User: The target is the toxin CcdB: MARFDIFRMGDALVLDCQADLLSDLPTRIVVPLLPKQKAPPAKKVLNPIFRIDQAEYVLATEFVACVDRRELGAWIGTLSHCERDVVGALNLLLTGF
The starting binder is a nanobody: AVQLQASGGGFVQPGGSLRLSCAASGFTSPIWMDGWFRQAPGKEREFVSAIIPESGRIYYADSVKGRFTISRDNSKNTVYLQMNSLRAEDTATYYCAASDEPPTYVFDMKYWGQGTQVTVSS

Co-folded model of the target and the binder:
């Protein structure tokens, strides 16, 4: 598992935001990826929207959570090429920039 | 033209082993990811394994973890799947796939091979 991998967790999708340097920890910091029709209105910068399997998903950055890495299910794909948008959302959440 | 040629399928008894290979040709950009997928009759295609050539990062489906090993010969642009401890439920057509860019969805790999049949039966 690597930073910005997409995993299934129960019936939901989550984005793994754990730094690769810290991958040996038993926990992962994750952000839910919500189908656009189920998400609150997306705020620019904070909630970037990504297209996964022909559907739009909102990065619900304000719902960031810590989970046991054993709760991460099937690997769905990656947003590693979207690092700028994801890091921008996390920076806004954590630092205000 | 990009071509992916999968081979190495066959008939094997439960507990046996097979090694699949997939030779890639015609790429004008470096391969970002190689993957193996399978589809049994009447079932949806499922993800089996993937490798990122540049980093060596590897992914496995839970159903094959510990039994299957993906590897790659970068000089030959060839990906392998070593399948050990085979079971009847591993019976499927196995497809290799490759992409020159990161897939946001694992089944959206850009190029697909024809497939090779693996049959596990006593």
């Amino acid at each position: 598992m690597a930073r910005f991998d997409i995993f299934r967790m129960g019936d939901a999708l989550v984005l793994d935001c754990q730094a690769d340097l810290l991958s040996d920890l038993p926990t992962r910091i994750v952000v839910p990826l919500l189908p656009k029709q189920k998400a609150p209105p997306a705020k620019k910068v904070l909630n970037p929207i990504f297209r996964i399997d022909q559907a739009e998903y909102v990065l619900a950055t304000e719902f960031v959570a810590c989970v046991d890495r054993r709760e991460l299910g099937a690997w769905i794909g990656t947003l590693s090429h979207c690092e700028r948008d994801v890091v921008g959302a996390l920076n806004l959440l954590l630092t205000g920039f | 033209a990009v071509q992916l040629q999968a081979s190495g399928g066959g008939f094997v008894q439960p507990g046996g082993s097979l090694r699949l290979s997939c030779a890639a040709s015609g790429f004008t950009s470096p391969i970002w990811m190689d993957g193996w997928f399978r589809q049994a009759p009447g079932k949806e295609r499922e993800f089996v394994s993937a490798i990122i050539p540049e980093s060596g990062r590897i992914y496995y489906a839970d159903s094959v973890k510990g039994r299957f090993t993906i590897s790659r010969d970068n000089s030959k642009n060839t990906v392998y799947l070593q399948m050990n401890s085979l079971r009847a439920e591993d019976t499927a057509t196995y497809y290799c796939a490759a992409s020159d860019e990161p897939p946001t969805y694992v089944f959206d790999m850009k190029y697909w091979g024809q497939g090779t049949q693996v049959t596990v039966s006593s």
Where do they meet?

Expert: The binder's CDR3 runs along target residues W75 to H81 and reaches I52 and D53. CDR1 and framework residue F47 also touch that stretch, while CDR2 meets the target's A2, D5, D20 and W75. Numbering is sequential along each chain, with no antibody scheme. All structures and binding effects here are computed rather than measured.

User: Is the F107G mutant predicted to bind worse than the starting design?

Expert: No, better, so it is carried forward. Neither residue at this CDR3 position holds a steady target contact, and the binder's R57 loses its salt bridge to target D20. The contacts don't explain the gain.

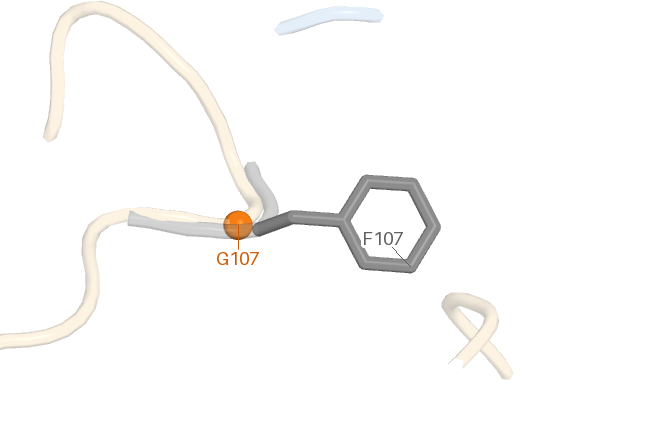
F107G has the old side chain in gray and the new in orange, with no target residue (blue elsewhere) near enough to draw. The close-ups each come from a single predicted structure, whose polar contacts are dashed; a bond that most other predictions lack is treated as absent in the text.

User: I need to at least match the best design so far. Does V106A clear that bar?

Expert: No, it is predicted to fall far short. This CDR3 valine rests against target W75 and I76 and forms a backbone hydrogen bond with I76. Alanine gives no reliable pose, perhaps because it is too small to fill that hydrophobic space.

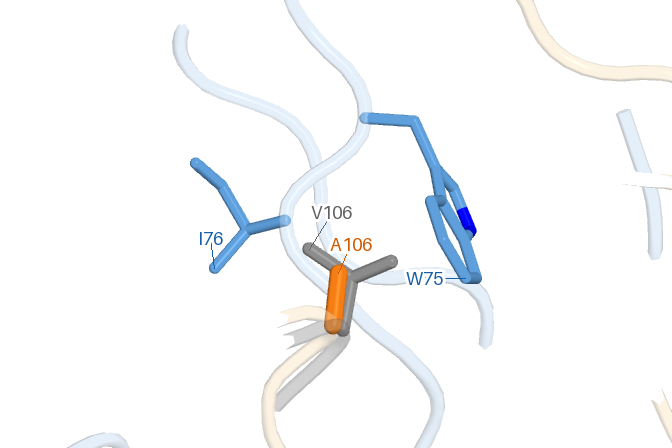
V106A is shown with target W75 and I76.

User: True or false: P103W would cost some binding.

Expert: True, the predicted loss is large. The backbone of this CDR3 proline hydrogen-bonds to that of target T78. The mutant cannot be placed with confidence, and tryptophan may be too bulky here.

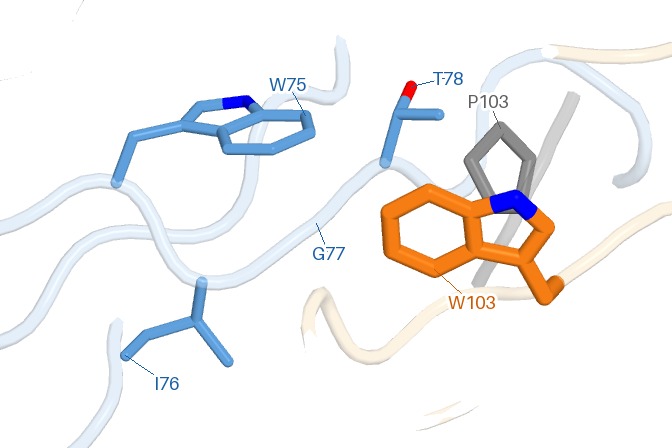
P103W is shown with target W75 through T78.

User: Does D34E retain less affinity than the best design so far?

Expert: Yes, far less in the prediction. D34, in CDR1, has no lasting target contact, yet lengthening it by one carbon leaves the pose uncertain. The contacts offer no explanation.

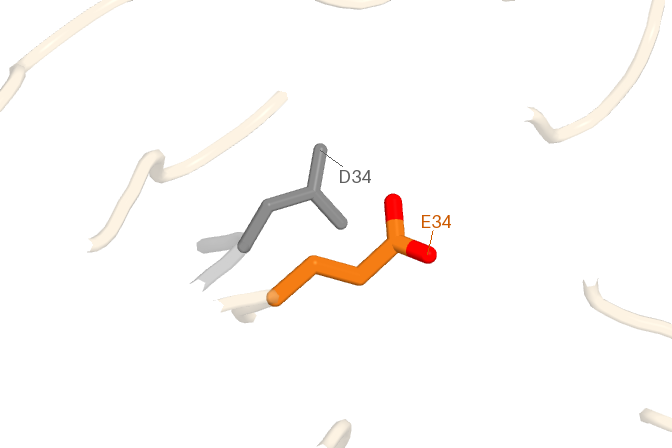
D34E is shown with no target residue in drawing range.

User: How does P102Y compare with the best design so far?

Expert: Its computed affinity is much lower. This CDR3 proline lies against target H81, and tyrosine yields no dependable pose. The loop may need proline's compact, rigid ring.

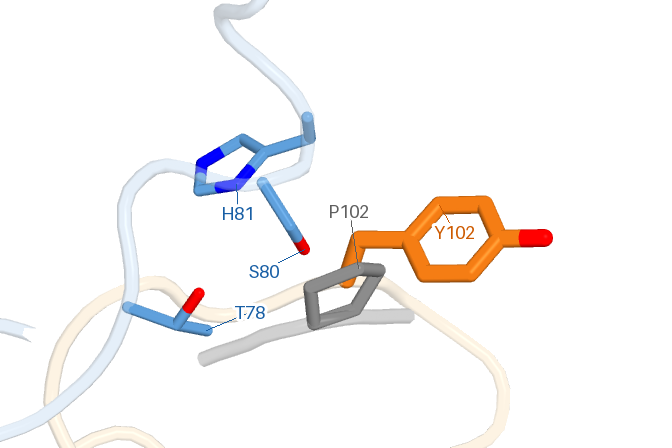
P102Y is laid onto the earlier design's pose, beside target T78, S80 and H81.

User: What consequence does P103I have for binding?

Expert: Predicted binding becomes much stronger, making F107G+P103I the best design so far. Isoleucine only grazes target T78 and H81 and gives up proline's backbone bond to T78, though the binder's T104 makes such a bond in this design. T104 loses contact with target I52, while the binder's R57 regains its salt bridge to target D20. Isoleucine may let CDR3 settle differently without tryptophan's bulk.

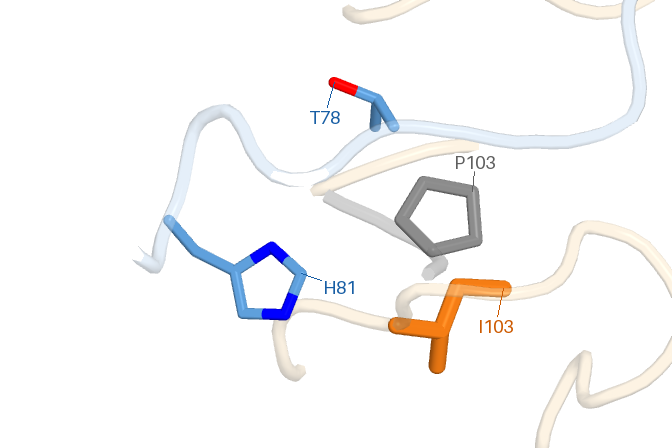
P103I is shown with target T78 and H81.

User: Is Y59D worse at binding than the best design so far?

Expert: Yes, it is predicted to be far worse. This CDR2 tyrosine hydrogen-bonds to target D5 and leans on both D5 and W75. Aspartate leaves no trustworthy pose, plausibly because it removes the ring and brings two negative charges together.

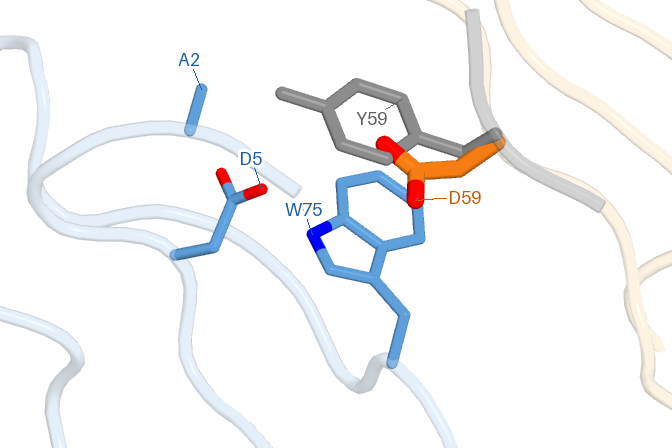
Y59D is shown with target A2, D5 and W75.

User: Does R57W at least match the best design so far?

Expert: No, its modelled binding falls far short. This CDR2 arginine touches target A2 and pairs with D20. Tryptophan touches target M1 and A2 but cannot form the salt bridge. The charge probably helps, although F107G improved the prediction while losing that bridge.

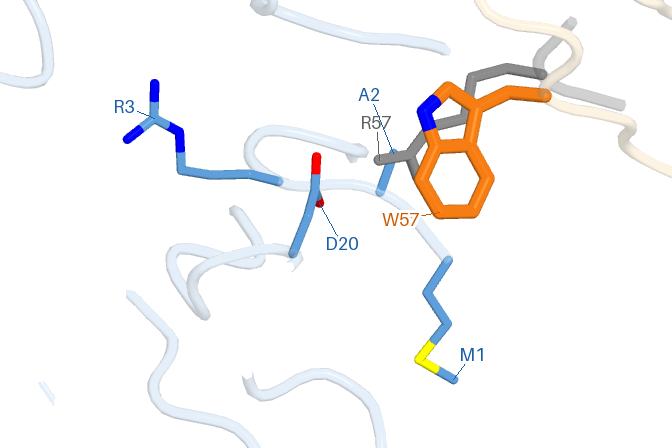
R57W is shown with target M1, A2, R3 and D20.

User: True or false: T104F would cost some binding.

Expert: True, a great deal by the prediction. This CDR3 threonine bonds to the backbone of target T78, touches L79 and hydrogen-bonds to H81. Phenylalanine keeps the T78 and L79 contacts and presses against target F50, H81 and C82, but loses the bond to H81. Broader contact apparently cannot replace a small polar side chain's fit.

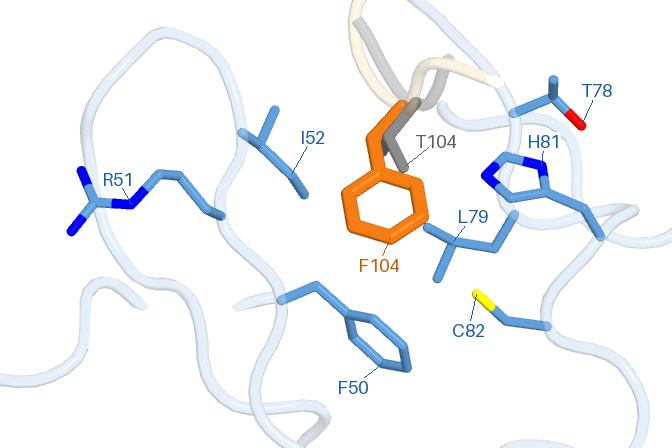
T104F is shown with target residues including F50, T78, L79, H81 and C82.

User: Does M33Y retain less affinity than the best design so far?

Expert: Yes, its expected affinity is far lower. This CDR1 methionine sits against target W75. Tyrosine meets target T78 instead, while the binder's A50 comes against W75. Methionine's flexible chain may fit the indole ring in a way these contacts cannot.

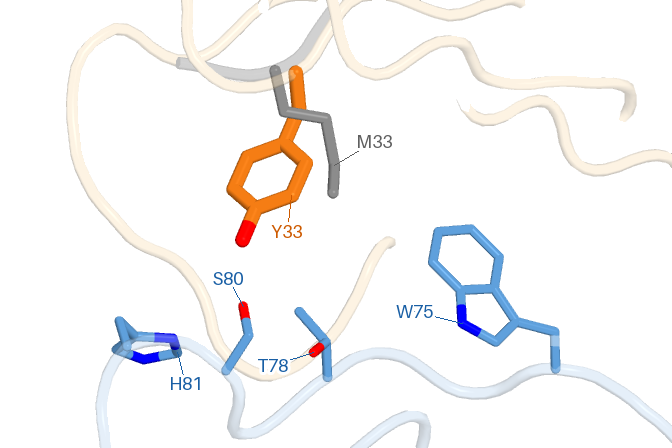
M33Y is shown with target W75, T78, S80 and H81.

User: How does M33V compare with the best design so far?

Expert: It falls far behind in predicted affinity. Valine loses methionine's contact with target W75 and finds no steady substitute, suggesting that this position needs reach as well as hydrophobicity.

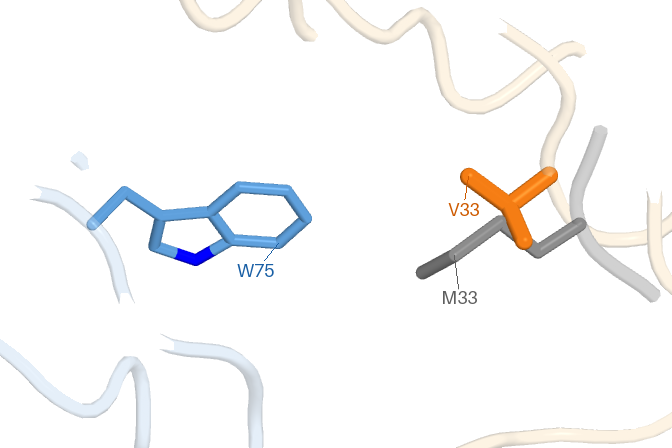
M33V is shown with target W75.

User: What does V106T do to binding?

Expert: Computed binding becomes much weaker. Threonine still touches target W75 but loses valine's packing and backbone bond with I76. The two are similar in shape, so the hydroxyl probably suits this nonpolar spot poorly.

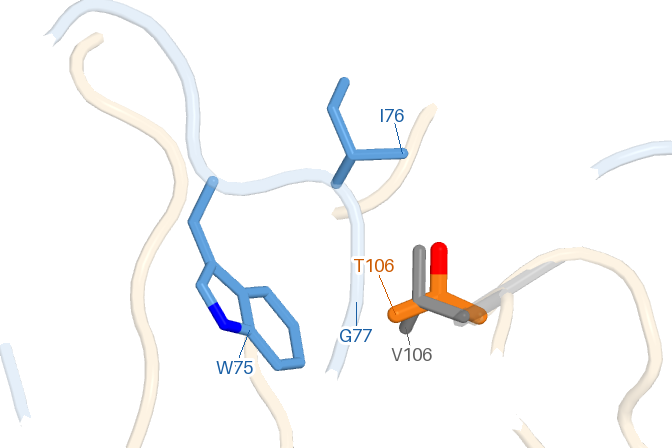
V106T is shown with target W75, I76 and G77.

User: Is Y59E worse at binding than the best design so far?

Expert: Yes, far worse as modelled. Glutamate keeps contact with target W75 but trades the hydrogen bond to D5 for a like charge beside it. The binder's R57 also loses target A2 and D20. As with aspartate, repulsion is a likely contributor.

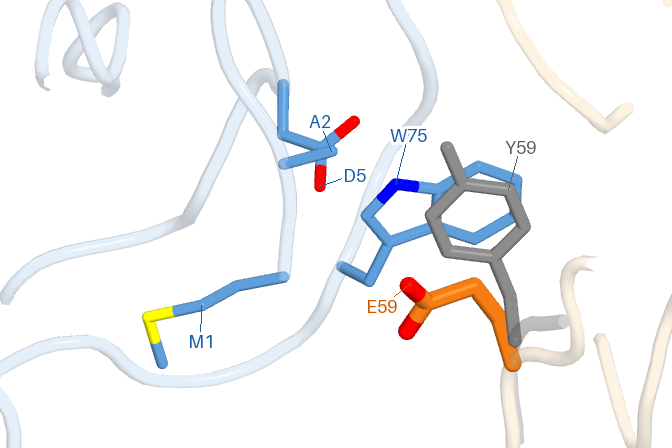
Y59E is shown with target M1, A2, D5 and W75.

User: Is W32N at least as good as the best design so far?

Expert: No, it is predicted to fall short. This CDR1 tryptophan only brushes target T78, S80 and H81. Asparagine makes no stable contact, although the binder's A50 gains one with target W75. Even light cover from a large ring may help.

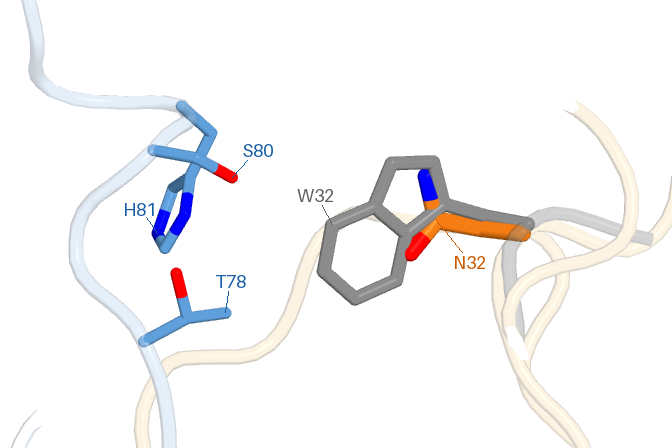
W32N is shown with target T78, S80 and H81.

User: True or false: Y59F would cost some binding.

Expert: True, the computed loss is large. Phenylalanine stays against target W75 but loses tyrosine's hydrogen bond and contact with D5. The binder's R57 also loses its bridge to target D20, and its V106 no longer nestles against target I76. The hydroxyl seems to help position the wider interface.

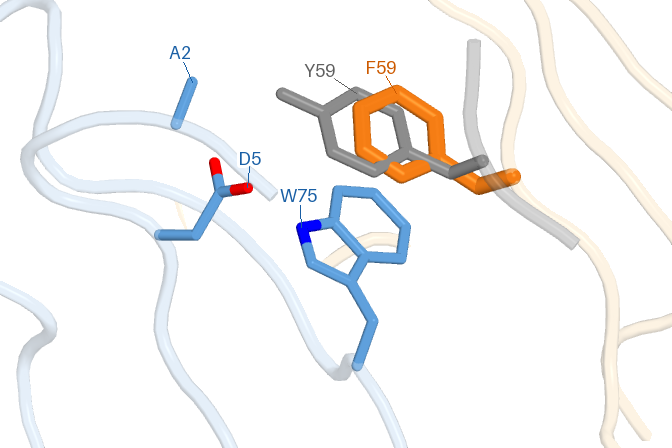
Y59F is shown with target A2, D5 and W75.

User: Does Y105L retain less affinity than the best design so far?

Expert: Yes, it is predicted to retain far less. This CDR3 tyrosine rests on target D53, whereas leucine touches I52, D53 and I76. Meanwhile the binder's V106 loses its packing against target I76, so leucine may gain contacts at its neighbour's expense.

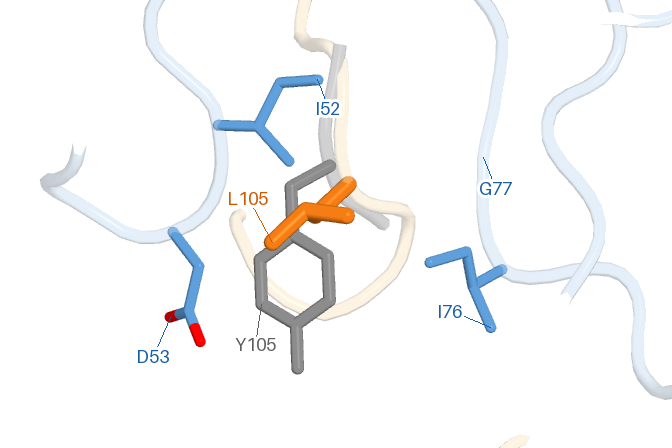
Y105L is shown with target I52, D53, I76 and G77.

User: Which design is best overall?

Expert: F107G+P103I, which is predicted to bind far better than the start and has a confidently modelled interface. Its sequence is: AVQLQASGGGFVQPGGSLRLSCAASGFTSPIWMDGWFRQAPGKEREFVSAIIPESGRIYYADSVKGRFTISRDNSKNTVYLQMNSLRAEDTATYYCAASDEPITYVGDMKYWGQGTQVTVSS

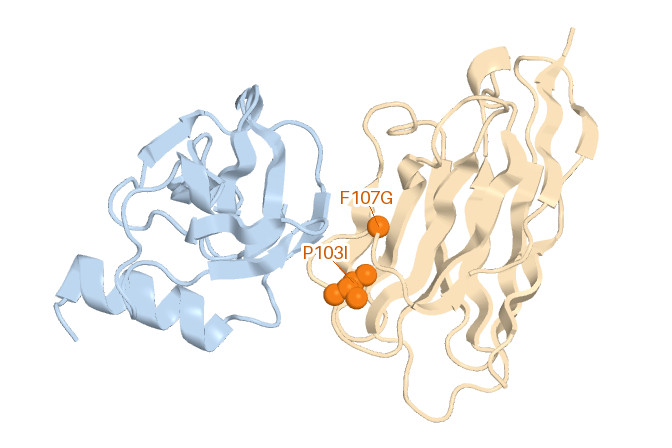
The final complex shows the target in pale blue, the binder in pale orange and the changed side chains as orange spheres.

User: What does this target want from a binder?

Expert: The predictions favor surrounding target W75 with the binder's M33, F47, Y59 and V106, while T104 and V106 pair with the target backbone at T78 and I76. In the binder, they favor a long, flexible hydrophobic side chain at 33, valine at 106, compact proline at 102 and aromatic rings at 32 and 105. The preferred polar partners are tyrosine at 59 for target D5, threonine at 104 for target H81 and arginine at 57 for target D20.

Both gains, glycine at 107 and isoleucine at 103, involve residues with little or no target contact and may act through CDR3's shape. The predictions argue against acids or a missing hydroxyl at 59, large aromatics at 57 or 102 to 104, a smaller or polar residue at 106, and glutamate at 34. Touching more of the target, as T104F and Y105L do, does not in itself improve predicted binding.